Student: The target is a DUF458 domain-containing protein from Eubacteriales.

Target sequence: MVVMTNNNWISPTYGHLILEEIPQYIREYYNKMKQYDTNIRITIGTDSQNFNYTKEVNVIAVICEGHGGIFFYKINNRDRILDIRTKLQMETGDSLEIADKLIHLLEAEEYEEVFLNTTFSIHIDAGYSEKGKTKDLIPELVGWVKGSISNCEVYVKPDSYVASGIADKISK

Starting minibinder: MKYTLEEVAEEFLKNLDYYRKKLEYIAKNTSQNFITFEFGNVSTFLKLTSTGTIYAAFSLEDGEAIFLKISPENKVEKFTYKR

A model of the two together, with the target as the first chain:
């Protein structure tokens, strides 16, 4: 069993699952949506918010542009992280870990069609307009993702939305 | 003190067992799976995954960085970022 600090994923559509169960639902969605002439993206993103602890949300979203999507999320409660550079590094590192694991699962023969015909992307929940200490960090994080995962698209604000969007949706 | 990214990455690799044990201790006893520290002018971020992979980032203020991905078997992949 692969040990994760938290492997309790939730989908509004499919209920409670572990990461290893997600690929079958990605395939189901892909098979339904491949009839449209649009790209299907598998997008990973991470958002965090500070209270007297740091609430982290990891998201896997599968989006067929113009036709909606499905998503899966996981909540991790962490000791407080006050430094913004550290928070962004933590968020990006977790997205890389999840993407690497999901890609490995999708490399199985039963998921070959999905793997070959979808696009992976990572959303970094920050943008180039970030001020102060983080202005040079965002390009560094983009480089980290691009160097770590072959053929992975990387988006920053305002084009990155998956993590913050889902975090907002579930906070009410 | 000023160090090159290569010097810091090499020193980290010489002491990889120490850093892996430190990361494992943090992951077991806290809600975190990473550590950060500054080694002179170099900022360091080390993350341990649940599969035992270590991601390491060594960064200068100007955005130049060295990234390492270290498997559970201690196989090292390295790449350099410069704008």
């Amino acid at each position: 069993m692969v040990v994760m600090t938290n492997n309790n994923w939730i989908s509004p559509t499919y209920g409670h699952l572990i990461l290893e169960e997600i690929p079958q639902y990605i395939r189901e969605y892909y098979n339904k949506m491949k009839q449209y002439d649009t790209n299907i993206r598998i997008t990973i993103g991470t958002d965090s918010q500070n209270f007297n602890y740091t609430k982290e949300v990891n998201v896997i979203a599968v989006i067929c542009e113009g036709h909606g999507g499905i998503f899966f999320y996981k909540i991790n409660n962490r000791d407080r992280i006050l430094d913004i550079r550290t928070k962004l590094q933590m968020e990006t590192g977790d997205s890389l870990e999840i993407a690497d694991k999901l890609i490995h699962l999708l490399e199985a023969e039963e998921y070959e069609e999905v793997f070959l015909n979808t696009t992976f992307s990572i959303h970094i929940d920050a943008g180039y307009s970030e001020k102060g200490k983080t202005k040079d960090l965002i390009p560094e994080l983009v480089g980290w993702v691009k160097g770590s995962i072959s053929n992975c698209e990387v988006y920053v604000k305002p084009d990155s939305y998956v993590a913050s969007g889902i975090a907002d949706k579930i906070s009410k | 003190m000023k160090y090159t990214l290569e010097e810091v990455a090499e020193e980290f690799l010489k002491n990889l067992d120490y850093y892996r044990k430190k990361l494992e201790y943090i992951a077991k006893n806290t809600s975190q799976n990473f550590i950060t520290f500054e080694f002179g002018n170099v900022s360091t971020f080390l993350k341990l995954t649940s599969t035992g992979t270590i991601y390491a980032a060594f960064s200068l203020e100007d955005g130049e960085a060295i990234f390492l991905k270290i498997s559970p078997e201690n196989k090292v992949e390295k790449f350099t970022y410069k704008r």

Tutor: All structures and binding effects here are computed predictions, not measurements.

Student: In the first trial, is binding gained or reduced with S31R and Q32K?

Tutor: Reduced, by prediction, so the starting design remains the parent, our best so far. The binder's Ser31 hydrogen-bonds to the side chain and backbone of target Asp79, whereas Arg31 bonds only through its own backbone. Beside it, Lys32 loses glutamine's bonds to target Arg78 and Asp79. Positive charge near Arg78 may also be unwelcome.

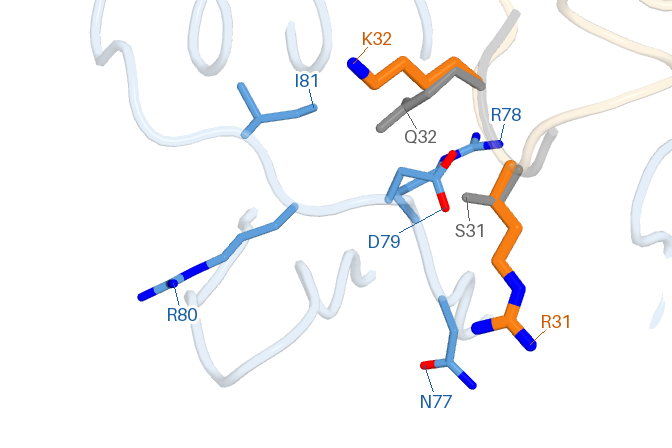
S31R and Q32K, with old side chains gray, new ones orange and target residues Asn77 to Ile81 blue. Only one of the repeated predictions is pictured each time, with dashes for its possible hydrogen bonds; the discussion ignores those that don't recur across predictions.

Student: Does S31T help or hurt?

Tutor: It helps predicted binding and joins the parent. Threonine keeps the bonds to target Asp79, adds a backbone bond to Arg78 and touches Val3, though binder Asn33 loses its bond to Arg78. The extra methyl probably adds packing while preserving the useful hydroxyl.

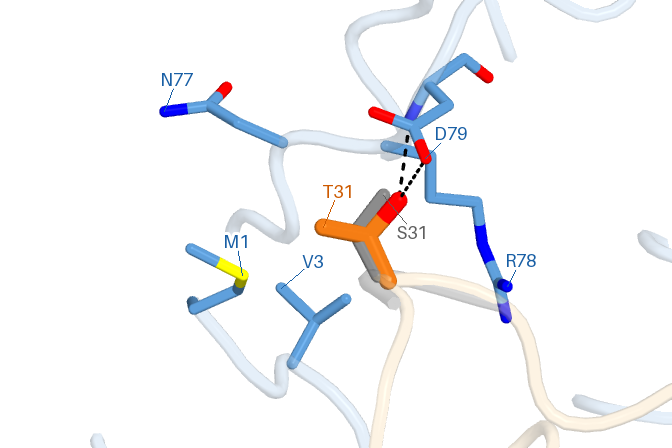
S31T beside target Val3, Arg78 and Asp79.

Student: How should N33Y rank against the parent?

Tutor: Far below it in predicted binding. Binder Asn33 only grazes the target, while tyrosine reaches Met4 and Thr5 and bonds to Arg78 and Asp94. However, binder Thr31 and Gln32 lose contacts, suggesting that the ring disturbs their loop.

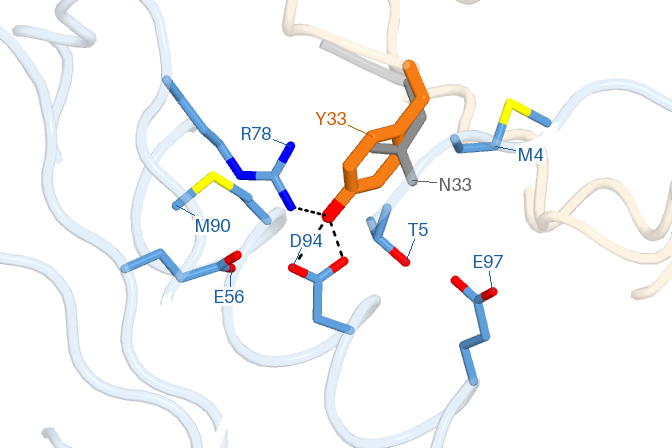
N33Y among target Met4, Thr5, Arg78 and Asp94.

Student: If the binder carried Q32H and F79S, would binding get stronger?

Tutor: Yes, it is predicted to, and both carry forward. His32 lies against target Arg78, Asp79 and Ile81, keeping glutamine's bond to the Asp79 backbone but losing the one to Arg78. On the binder's last strand, Ser79 retains target Gly147 but gives up phenylalanine's contacts with Trp144 and Ser148. The contacts don't clearly explain the gain, and neither mutation can take sole credit.

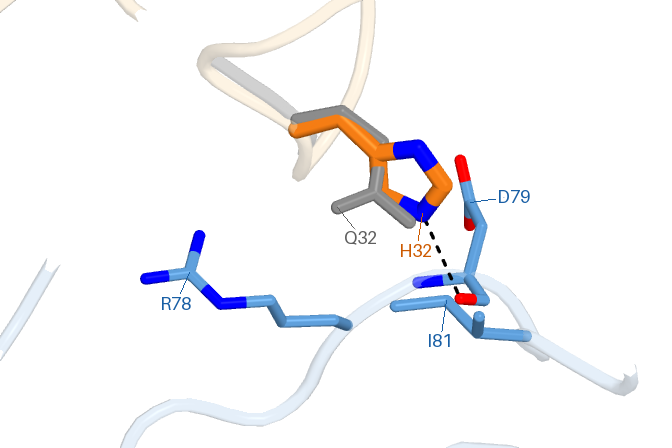
Q32H beside target Arg78, Asp79 and Ile81.

Student: Any binding penalty from F45H and S50V?

Tutor: Yes, a large predicted penalty. Phe45, on the binder's second strand, rests against target Gln89, Met90 and Trp144; the more polar histidine loses Met90. Val50 loses serine's loop hydrogen bonds to target Glu97 and Lys101. Either loss could matter.

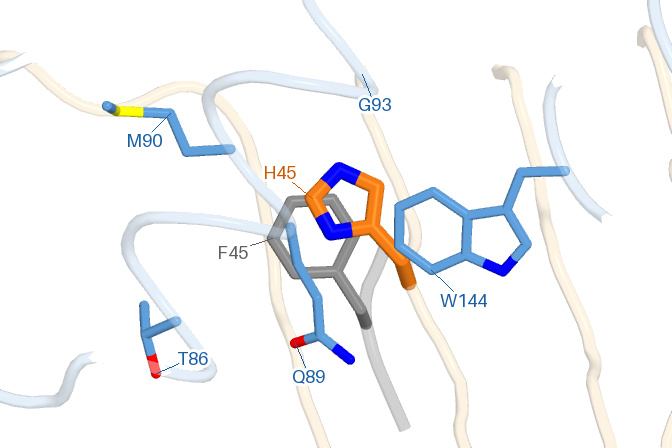
F45H near target Gln89, Met90 and Trp144.

Student: Would F34E and S43Y leave it binding any differently from the parent?

Tutor: Yes, far more weakly, by prediction. Binder Phe34 sits against target Ile81, Thr86 and Met90, while Ser43 just brushes Arg85. The variant cannot be placed reliably, but a charge would plausibly suit that largely nonpolar patch poorly.

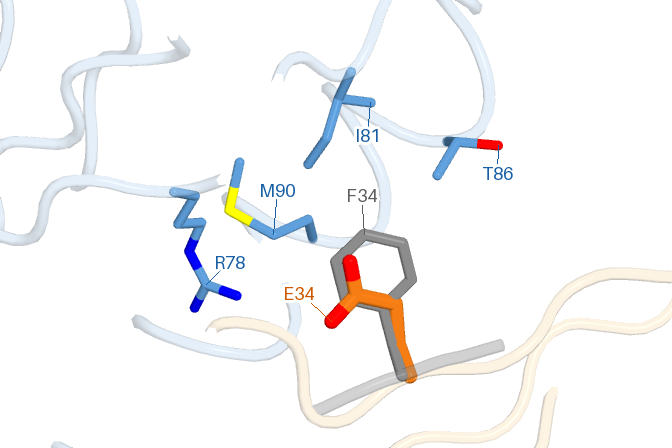
F34E with target Ile81, Thr86 and Met90.

Student: Is binding gained or reduced with E24Q and F67Y?

Tutor: Greatly reduced, in the prediction. Binder helix position 24 has little target contact either way. Tyr67 keeps phenylalanine's packing against target Gly143 and Trp144 and now bonds to the Glu140 backbone, while binder Ala65 loses touch with Glu140. These modest shifts don't explain so large a drop.

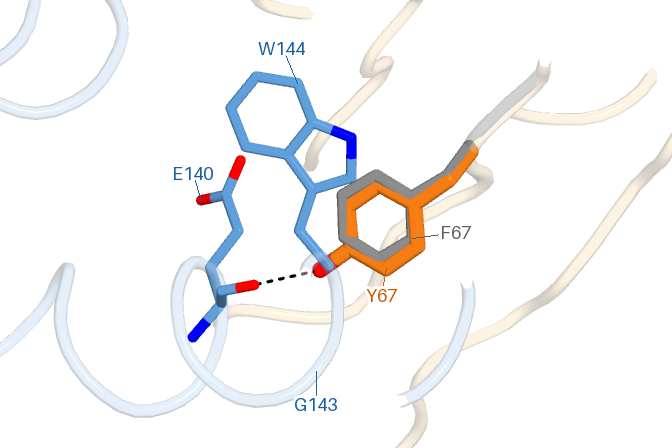
F67Y beside target Glu140, Gly143 and Trp144.

Student: Do E24P and T31I help or hurt?

Tutor: They hurt predicted binding badly. Ile31 still touches target Arg78 and Asp79, but has no hydroxyl and loses threonine's hydrogen bonds. Proline may also distort the binder's helix, so the blame could be shared.

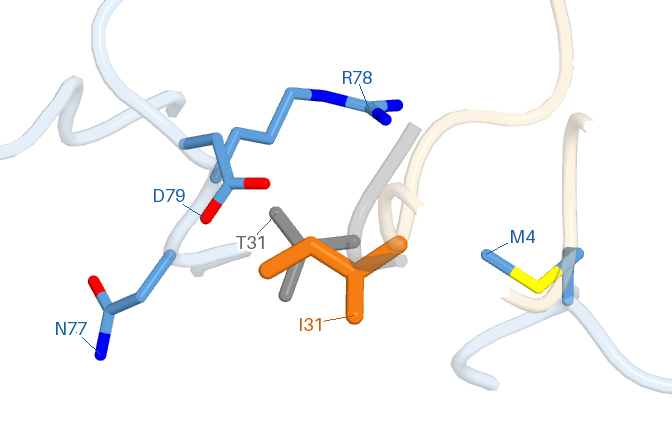
T31I beside target Arg78 and Asp79.

Student: How should the variant with K28Q and E61S rank?

Tutor: About level in predicted binding, so the parent stays. Gln28 picks up a contact with target Met1 that lysine lacks, and binder position 61 skims target Asp136 either way. Both seem peripheral.

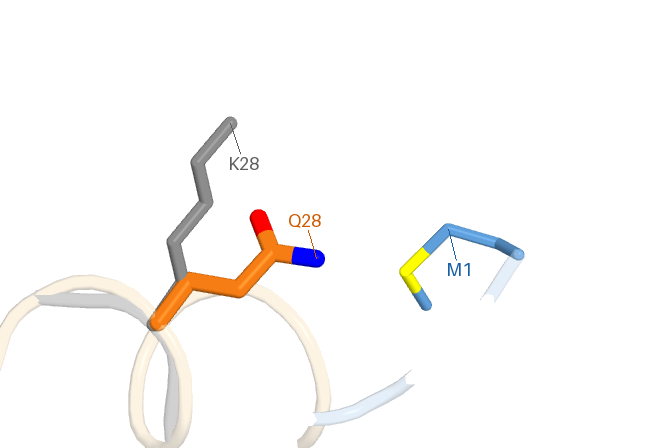
K28Q near target Met1.

Student: With N33D and G63N, would binding get stronger?

Tutor: Yes, it is expected to, and both enter the parent. Asp33 turns a glancing contact with target Arg78 into a salt bridge, despite the nearby acids Asp94 and Glu97. Asn63 makes no lasting contact, but its neighbour Asp62 gains a salt bridge to target Arg85. Either new pairing could contribute.

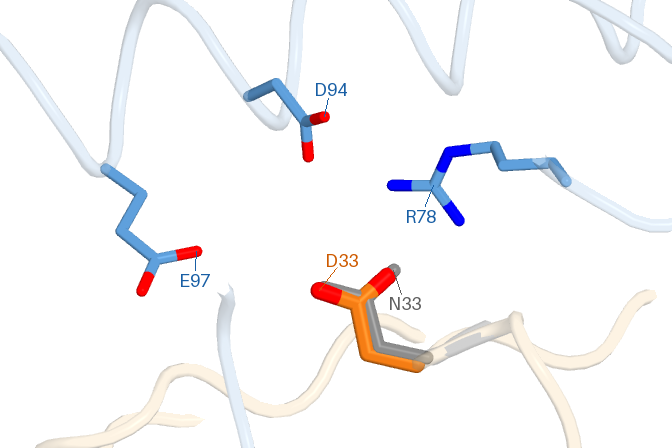
N33D among target Arg78, Asp94 and Glu97.

Student: Any penalty from K47Y and S59W?

Tutor: Yes, a heavy predicted one. Binder Lys47 forms salt bridges with target Asp94 and Glu97, and Ser59 hydrogen-bonds to Arg85 and Glu140. The variant's placement is uncertain, but tyrosine lacks the charge, and tryptophan may be too bulky.

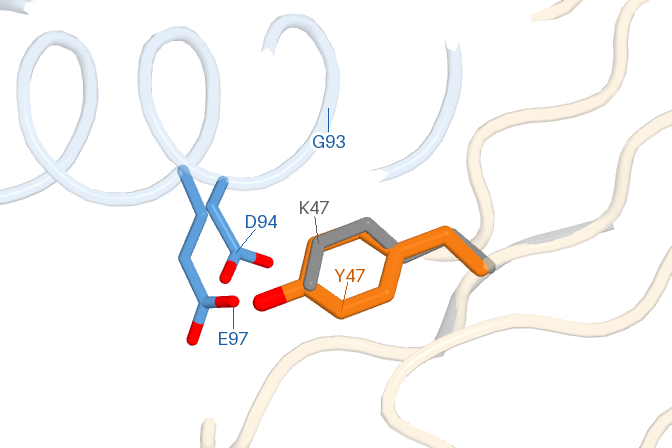
K47Y laid onto the parent's pose, near target Gly93, Asp94 and Glu97.

Student: Would Y55I and A65P make it bind any differently?

Tutor: Yes, much more weakly as modelled. Position 55 trades target Leu96 for Gly93 and Trp144, while Pro65, like alanine, touches Glu140. The binder shifts, losing its His32 bond to Arg78 and its Asp62 bridge to Arg85. Proline lacks a backbone NH and may disrupt its strand.

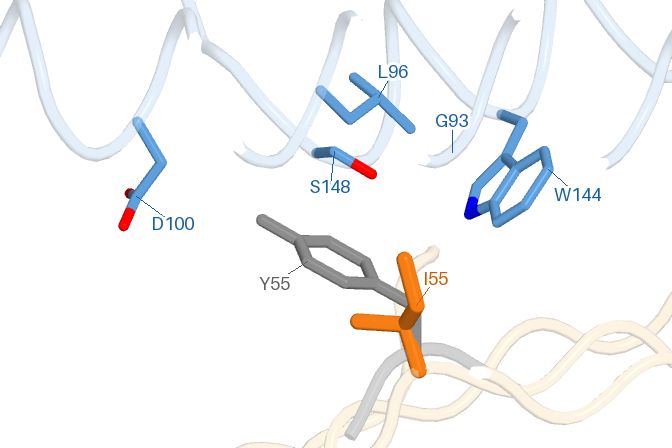
Y55I near target Gly93, Leu96 and Trp144.

Student: Is binding gained or reduced with T31E and S59H?

Tutor: Sharply reduced, by prediction. Glu31 loses threonine's side-chain bonds and puts an acid beside target Asp79. His59 keeps serine's bond to target Glu140 but not to Arg85. Binder Ala65 and Phe67 also lose contact with Glu140, perhaps through crowding.

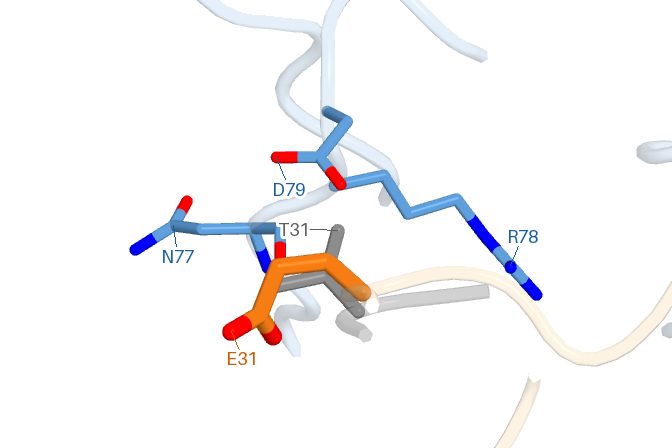
T31E beside target Asn77, Arg78 and Asp79.

Student: Do F34T and A65Y help or hurt?

Tutor: They hurt predicted binding greatly, leaving no dependable pose. Threonine probably cannot cover target Ile81, Thr86 and Met90 as Phe34 does, and tyrosine may not fit where Ala65 meets target Glu140.

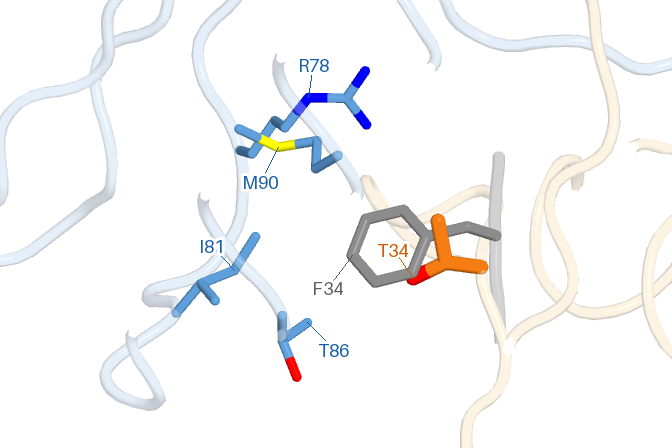
F34T with target Ile81, Thr86 and Met90.

Student: How should the variant with H32Y and D62N rank?

Tutor: Below the parent in predicted binding. Tyr32 keeps histidine's packing and adds a bond to the backbone of target Arg80, but loses the one to Arg78. Neutral Asn62 gives up the salt bridge to target Arg85. Either loss may outweigh the new bond.

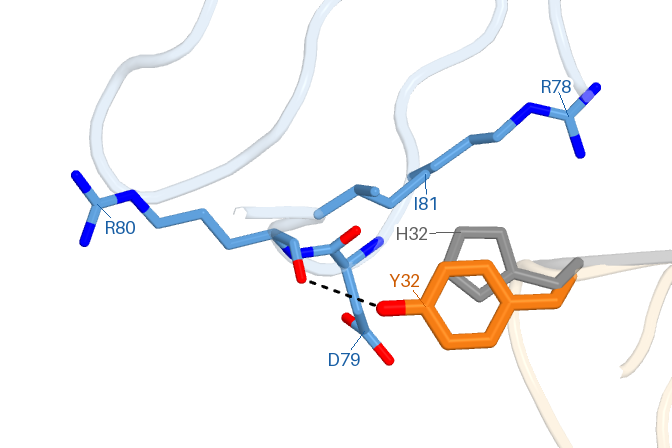
H32Y beside target Arg78, Asp79, Arg80 and Ile81.

Student: Which design is best overall?

Tutor: The one carrying S31T, Q32H, N33D, G63N and F79S. It ranks far above the start in predicted binding, with a confidently modelled interface.

Final sequence: MKYTLEEVAEEFLKNLDYYRKKLEYIAKNTTHDFITFEFGNVSTFLKLTSTGTIYAAFSLEDNEAIFLKISPENKVEKSTYKR

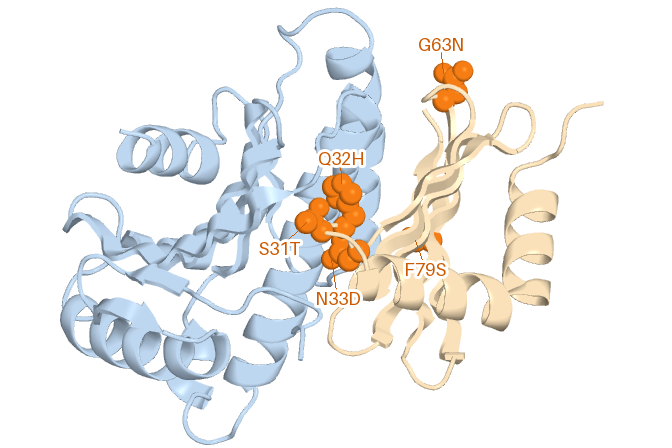
The final complex, with the target pale blue, the binder pale orange and mutated side chains as orange spheres.

Student: What does this target want from a binder?

Tutor: The predictions favor a loop fitted to target Arg78 and Asp79: a small hydroxyl side chain at 31, preferably threonine, with histidine at 32 and aspartate at 33. Only S31T shows its benefit in isolation.

On the binder's strands, they favor nonpolar rings, with Phe34 and Phe45 around target Met90 and Phe67 against Trp144, though position 79 can do without one. They also favor matched polar partners: binder Lys47 for target Asp94 and Glu97, Asp62 for Arg85, Ser50 for Glu97 and Lys101, and Ser59 for Arg85 and Glu140.

Mostly on the evidence of paired mutations, they argue against losing those partners, making 34 or 45 polar, adding bulk at 33, 59 or 65, and putting proline in a helix or strand.